The target is the antitoxin component of a toxin-antitoxin system from Bacillota, a ribbon-helix-helix domain protein. The binder is an 86-residue minibinder made of three helices. Everything below, structures and outcomes alike, comes from computer modelling, and no experiment has tested any of it.

Target sequence: MRRNAYAAKLMAAKGAVSAHQKKELVHRCLTTVYQASAVALHEVYGFGPDRIDRFRDAMEAVILEYGDLLDSVDADYADEKLERRYKAIMGRNSP

Starting design: SPRERIEEIFDRFAEERRELVDQVREAVRDLSPEDQREILRTFDLSGAAAEIFLMVVAQNGGADDVEAAFELVMSILSRTVSLLKQ

Backbone model:
Amino acid sequence: MRRNAYAAKLMAAKGAVSAHQKKELVHRCLTTVYQASAVALHEVYGFGPDRIDRFRDAMEAVILEYGDLLDSVDADYADEKLERRYKAIMGRNSP
Amino acid sequence: SPRERIEEIFDRFAEERRELVDQVREAVRDLSPEDQREILRTFDLSGAAAEIFLMVVAQNGGADDVEAAFELVMSILSRTVSLLKQ
């Protein structure tokens, strides 16, 4: 009984560490996308700090809306809304 | 045409992103439902951020630029999934 409880406690501790590490990985993923995007926009199109700040603010606003839809509905709906926004922009530029 | 090529890149991004989400879901299956939701949520946000970057590139450059941007963000997402599987 004590050995089984002790082993269960060790397994729970390993699970908590694994979950924490995976949360850090996806957080780093999000941060890396932001940073790599800003660097690429600067290097390719000459965006300065002011335009990079506006890009980050705009991206964050869209991401917050996307996150709200993820929380309130689901990922399929959130993806559909973002896709519709993209297609409206691309269709607006069609003759 | 360049427009058609850009649209194809966005379609491929959507497909490959969905495949990566499925792999994330598998990689976190042994975690609590709450932790699974949090990890999937943050990864979904990362994919949405990547798509927004592609949209900005599509408005500033051509299909070659969008393809390069696709490779950049897909490498970030794919590497993250690879690390999650360890």

The binder's middle helix makes most of the modelled contacts. L45, A49, I52, F53 and V56 sit against a largely greasy surface of the target that includes M59, I63, A40 and L41. Near the start of that helix, D35 and E38 form salt bridges with the target's K23, and R41 pairs with the target's D71. The first helix adds F10 against Y86, and R17, which reaches Y66 and D79. The third helix contributes I76, T80, L83 and L84, which lie along T32, C29, L25 and their neighbors.

Each variant below is compared with the working design, the best one so far at that point.

### D30N

The first variant changes one residue, D30N, in the loop between the first two helices. It is a far poorer predicted binder, and the working design stays as it was. D30 makes only slight contact with the target's K22, while N30 comes with no binding pose the model is sure of. Asparagine is close to aspartate in size but has no negative charge, so a less favorable setting beside a lysine may be part of the reason. So light a contact doesn't account for so large a drop.

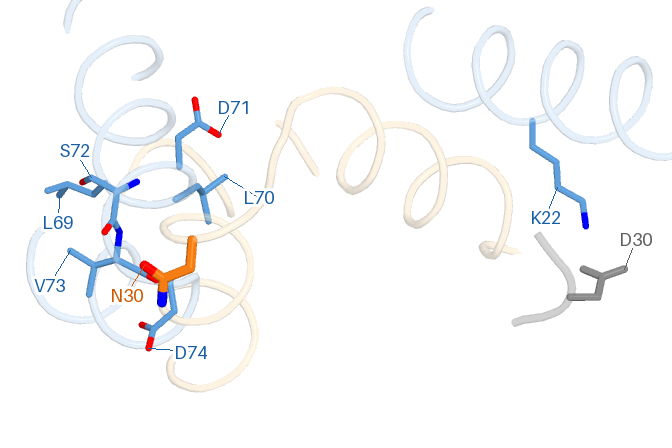
D30N laid onto the earlier design's pose, with the old side chain in gray, the new one in orange, and target residues including K22 and D71 in blue. The close-ups each come from a single predicted structure, whose polar contacts are dashed; the description keeps to bonds found in a majority of the models.

### A14R

A14R puts a long, positively charged side chain on the first helix, where alanine has no steady contact with the target. Predicted affinity is higher, and the mutation is carried forward. R14 now lies against the target's E83 and Y86. The likely gain is new contact from a position that had none, with a positive charge placed near a glutamate. Elsewhere, Q59 picks up contact with I89, while D44 loses its contact with L70.

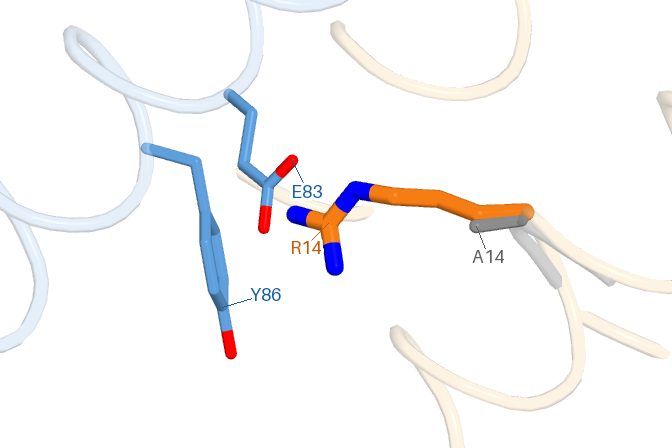
A14R beside the target's E83 and Y86.

### E7V/R17W/F53A/D65L

This variant makes four mutations: E7V and R17W on the first helix, F53A on the second and D65L on the third. Together they give a poorer predicted binder, and none is kept. V7 gains contact with the target's R92, and L65 rests on V44 and Y45 in place of D65's hydrogen bond to Y45. W17 still lies on Y66 but gives up the salt bridge with D79. F53 fills a space between S37, A40 and L41, whereas A53 hardly reaches the target. The lost charge pairing and the lost bulk could both contribute, but the variant can't separate them.

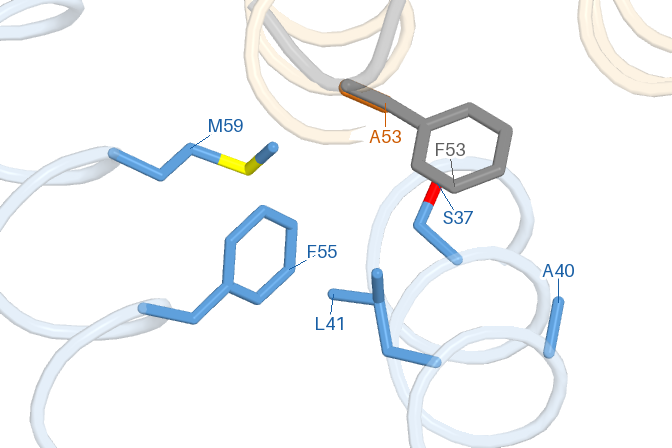
F53A among the target's S37, A40, L41 and M59.

### I39Q

I39Q swaps a greasy side chain for a polar one near the start of the second helix. Predicted binding is about unchanged, and the working design keeps I39. The isoleucine lies over the target's K22, K23 and V26; the glutamine keeps only K23. E38 loses its salt bridge with K23, while D30 gains one with K22. That exchange may help explain the level result, since one acid-lysine pair replaces another.

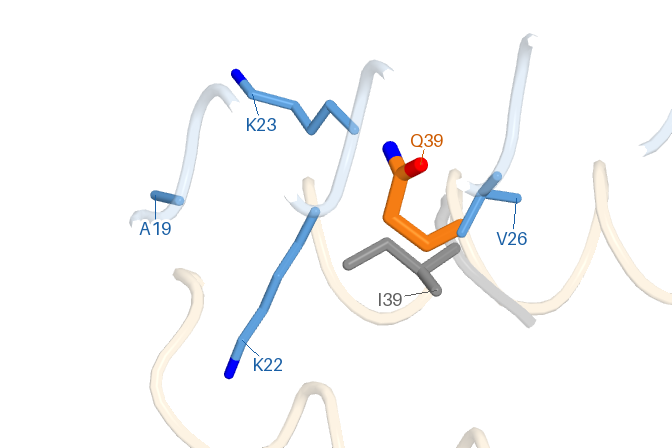
I39Q near the target's K22, K23 and V26.

### F53L

F53L trims the aromatic ring in the middle of the second helix to a smaller greasy side chain. The variant ranks level with the working design, which keeps F53. Phenylalanine touches the target's S37, A40 and L41, and leucine still reaches S37 and L41. Leucine is probably greasy and large enough to do most of the same job here.

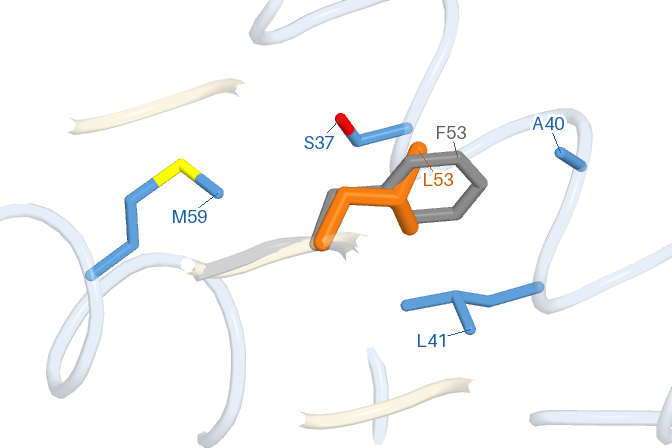
F53L against the target's S37, A40 and L41.

### R3I

R3I replaces a charged residue near the start of the first helix with a greasy one. There is no real change in predicted affinity, and R3 stays. The arginine side chain hydrogen-bonds to the backbone of the target's M90 and to S94, yet I3 makes no lasting contact at all. The model appears to place little weight on these bonds, though the contacts don't show why.

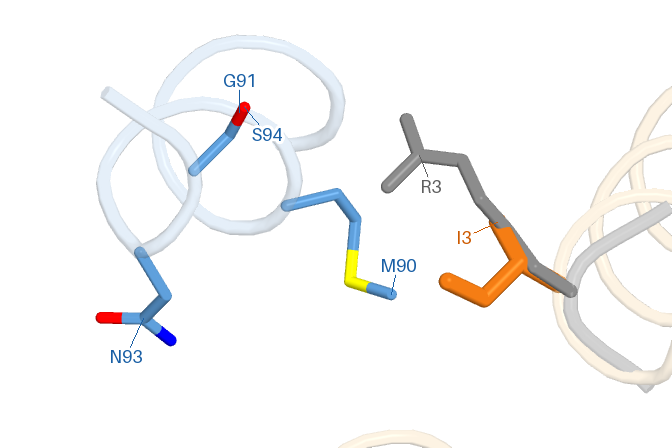
R3I near the target's M90 and S94.

### E7L/R17L/L45Y/A49T

Here four positions change at once: E7L and R17L on the first helix, L45Y and A49T on the second. The modelled interface deteriorates, and all four are dropped. L7 grazes Y86 just as E7 does. L17 loses both the hydrogen bond to Y66 and the salt bridge with D79, as an uncharged side chain must. Y45 keeps L30 and I63 but trades Y66 for G67, and T49 gives up I63 while touching V33 and Y34. Any of these shifts may matter, and the variant doesn't say which.

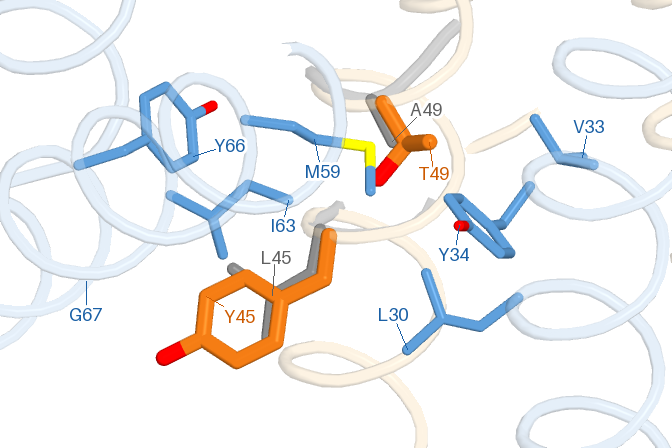
L45Y and A49T around the target's L30, M59, I63 and Y66.

### L45H

L45H tests one of those positions alone, with histidine in place of leucine. It is a poorer predicted binder, so L45 stays. The surprise is that H45 touches the same target residues as L45: L30, I63 and Y66. The difference may lie in polarity, since histidine is a less natural partner than leucine for L30 and I63. Two contacts also disappear elsewhere, R3's hydrogen bond to the backbone of M90 and A49's contact with I63.

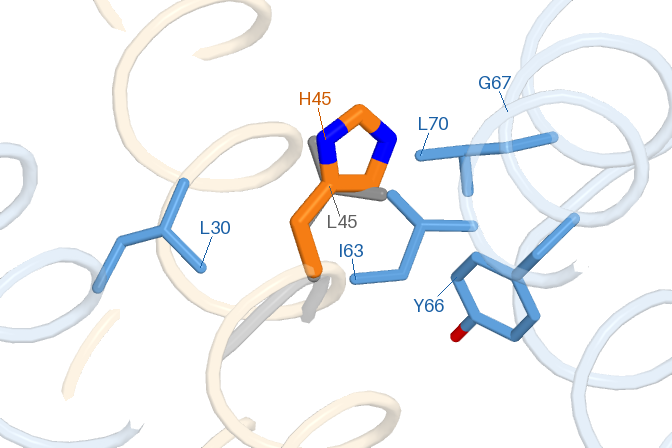
L45H beside the target's L30, I63 and Y66.

### R14E/E51R/F53L/L83A

This variant reverses the charge at two positions, with R14E and E51R, and trims two greasy side chains, with F53L and L83A. Predicted binding is reduced, and the working design is untouched. E14 loses R14's contacts with E83 and Y86 and sits near D79, a residue of the same charge. R51 stays on L82 and adds E83, L53 keeps most of F53's contacts, and A83 still touches L25. The repulsion at position 14 is a plausible cause, but the other mutations can't be ruled out.

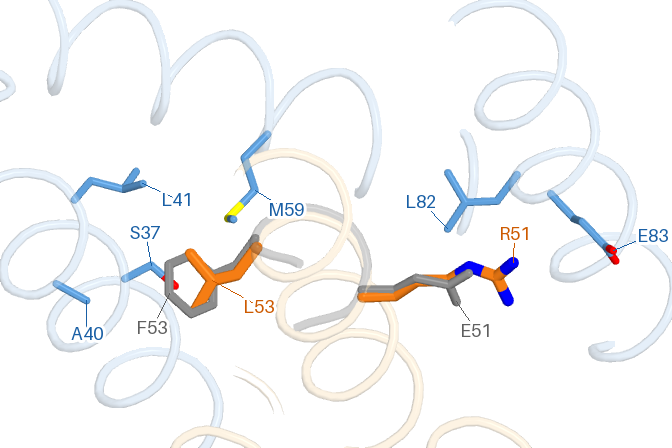
E51R and F53L, with the target's L82, E83, S37 and L41.

### E7G/D44S/G47L/I52V

Four mutations come together again: E7G on the first helix, and D44S, G47L and I52V on the second. This is a better predicted binder, and all four join the working design. Their own contacts hardly explain it. G7 and S44 touch the target as lightly as the residues they replace, L47 has no steady contact, and V52 keeps M59 and V62 but loses I63. R17 now lies against D79 but no longer hydrogen-bonds to Y66. The gain may come from within the binder itself, but that is a guess, and no single mutation can claim it.

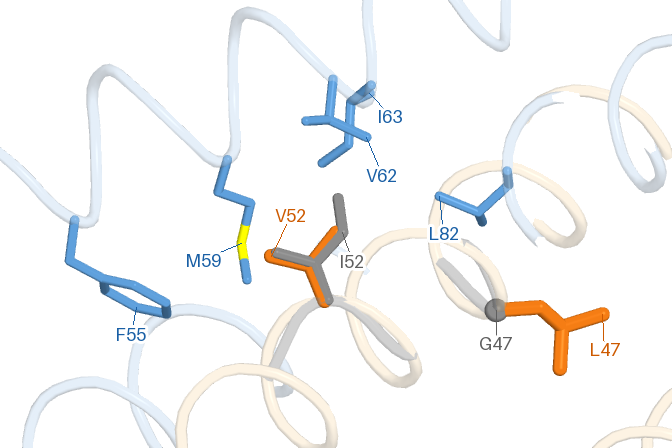
G47L and I52V, with the target's M59, V62 and I63.

### A58I

A58I enlarges a small greasy residue toward the end of the second helix. Predicted affinity rises again, and I58 is carried forward. The alanine touches only the target's M90, while the isoleucine covers both Y86 and M90. The larger greasy surface probably suits this patch. Nearby, R3 and I6 gain contact with M90, and M55 with R85.

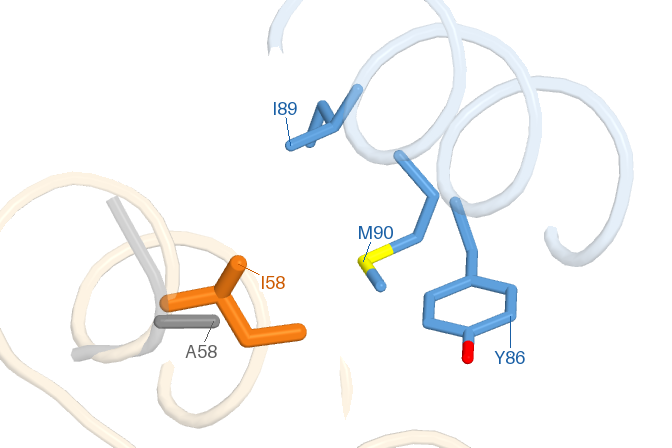
A58I against the target's Y86 and M90.

### A49E

A49E puts a charged side chain at a position facing greasy residues in the middle of the second helix. Predicted binding holds steady, and A49 is kept. E49 still touches M59 and I63 and adds L30 and V33. The extra contact may offset the cost of placing a charge among greasy neighbors.

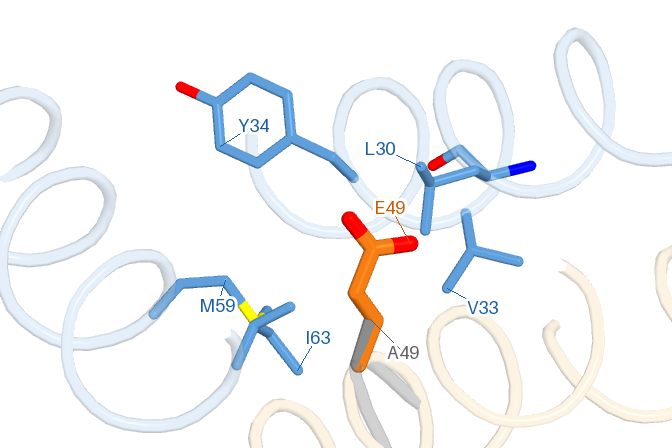
A49E near the target's L30, V33, M59 and I63.

### R5E/R17K/E51Y/L83E

This variant spreads four mutations over all three helices: R5E and R17K, E51Y, and L83E. The result is a near tie, and the working design stays. Position 5 has no steady contact before or after. K17 keeps the salt bridge with D79, as another positively charged residue can. Y51 holds L82 and adds Y86 and a hydrogen bond to the target's E83. The new glutamate at binder position 83 still lies against L25. Gains and losses may cancel here, so the tie doesn't prove each mutation harmless.

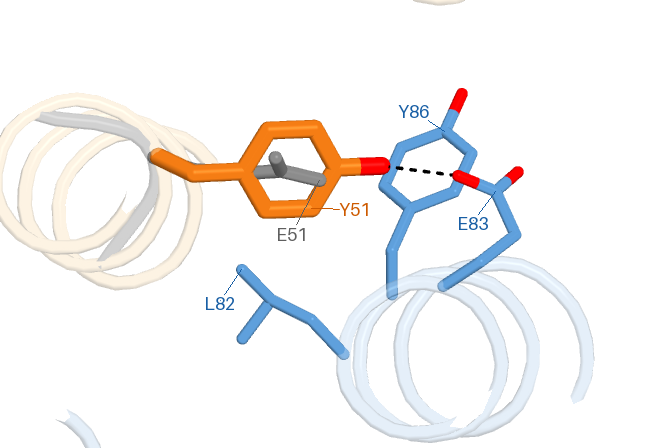
E51Y beside the target's L82, E83 and Y86.

### R3F

R3F returns to the start of the first helix, this time with an aromatic residue. Predicted affinity is essentially the same, and R3 remains. F3 loses the side chain's hydrogen bond to the backbone of M90 but keeps contact with M90 and adds S94 and P95. Greasy contact may roughly make up for the lost bond.

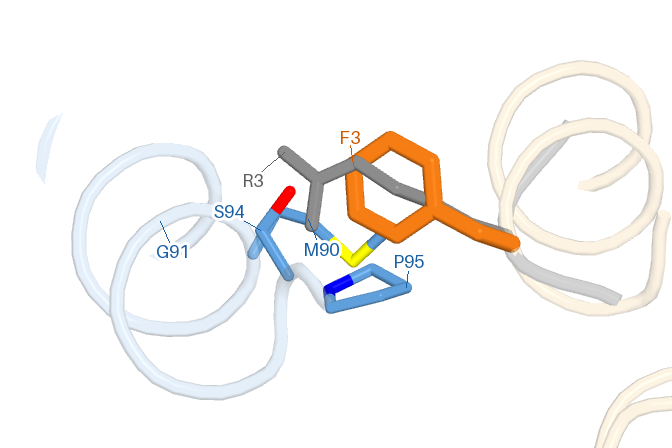
R3F near the target's M90, S94 and P95.

### L84F

L84F widens a greasy side chain near the end of the third helix. The variant is neither better nor worse in any clear way, and L84 stays. Both residues lie on the target's K22, L25 and V26, so the ring seems to add nothing new. The hydrogen bond from A27's backbone to K22 is lost.

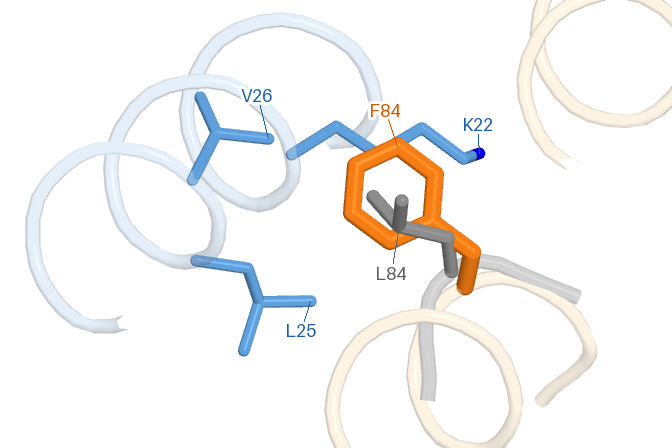
L84F over the target's K22, L25 and V26.

### N60R

N60R adds length and positive charge near the end of the second helix. The modelled interface scarcely changes in quality, and N60 is retained. R60 keeps the contacts with Y45 and F47 but comes close to the target's R51, which has the same charge. D65 also loses its contact with Y45. Any penalty from these changes is too small to stand out.

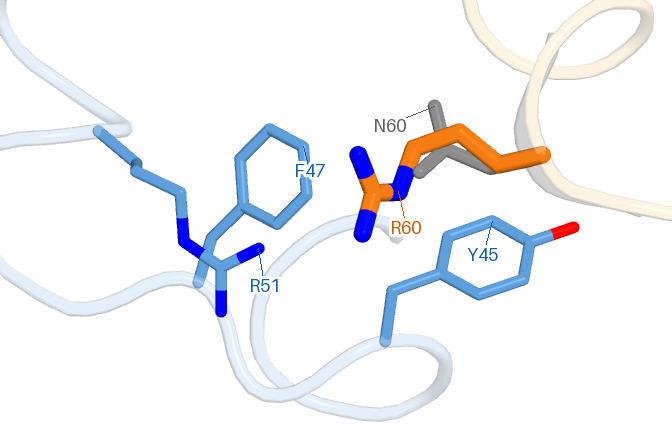
N60R near the target's Y45, F47 and R51.

### E51Y

E51Y now appears alone on the second helix. It is on a par with the working design in predicted binding, and E51 stays. Y51 keeps L82 and again gains Y86 and a hydrogen bond to E83, while I58 adds I89. More contacts don't bring a higher predicted affinity here, and the contacts don't explain why.

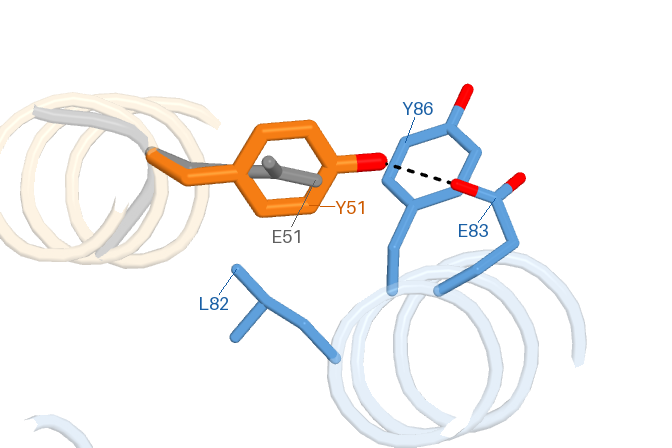
E51Y with the target's L82, E83 and Y86.

### A27M

A27M lengthens a small residue near the end of the first helix. Predicted binding is again about level, and A27 stays. The backbone hydrogen bond from this position to K22 goes, and M27 only brushes that lysine. S46 gains contact with C29. The longer side chain finds no real greasy partner, which may be why it brings no benefit.

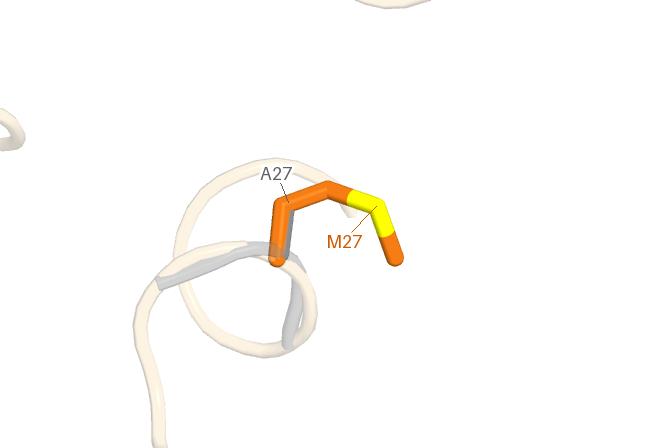
A27M on the first helix, where no target residue is close enough to be drawn.

### The final design

The best design carries A14R, E7G/D44S/G47L/I52V and A58I. It is a far better predicted binder than the starting design, and the model is confident of its interface.

Final design: SPRERIGEIFDRFREERRELVDQVREAVRDLSPEDQREILRTFSLSLAAAEVFLMVVIQNGGADDVEAAFELVMSILSRTVSLLKQ

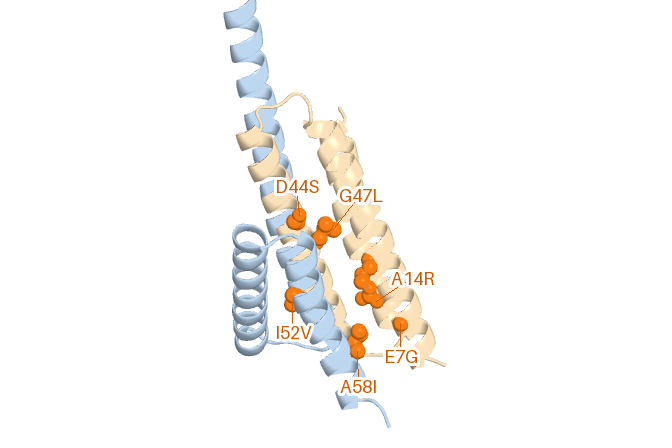
The whole final complex, with the target in pale blue, the binder in pale orange, and the side chains that differ from the start as orange spheres.

### What this target wants from a binder

The predictions favor a greasy middle helix. Position 45, facing L30 and I63, calls for a greasy side chain: histidine alone does worse, and tyrosine appears in a variant that does worse. Position 53, facing S37, A40 and L41, accepts phenylalanine or leucine; alanine is doubtful, having been tried only within a losing group. Position 58 favors isoleucine over alanine against Y86 and M90.

Charge matters around the edges. Arginine at position 14 suits the patch by E83 and Y86, while glutamate there is best avoided, though its one trial included other mutations. At position 17, a positive charge can pair with D79; tryptophan and leucine both appear in poorer variants, whereas lysine appears in one that holds level. Near K22 and K23, acids are natural partners, and D30 is the one residue whose loss is predicted to be severely damaging, for reasons only partly clear.

Other positions are more forgiving. Positions 3, 27, 39, 49, 51, 60 and 84 each accept at least one quite different side chain with little predicted change. New contacts alone are therefore a weak guide: the predictions favor filling greasy patches with greasy side chains, matching charges with their opposites, and keeping D30.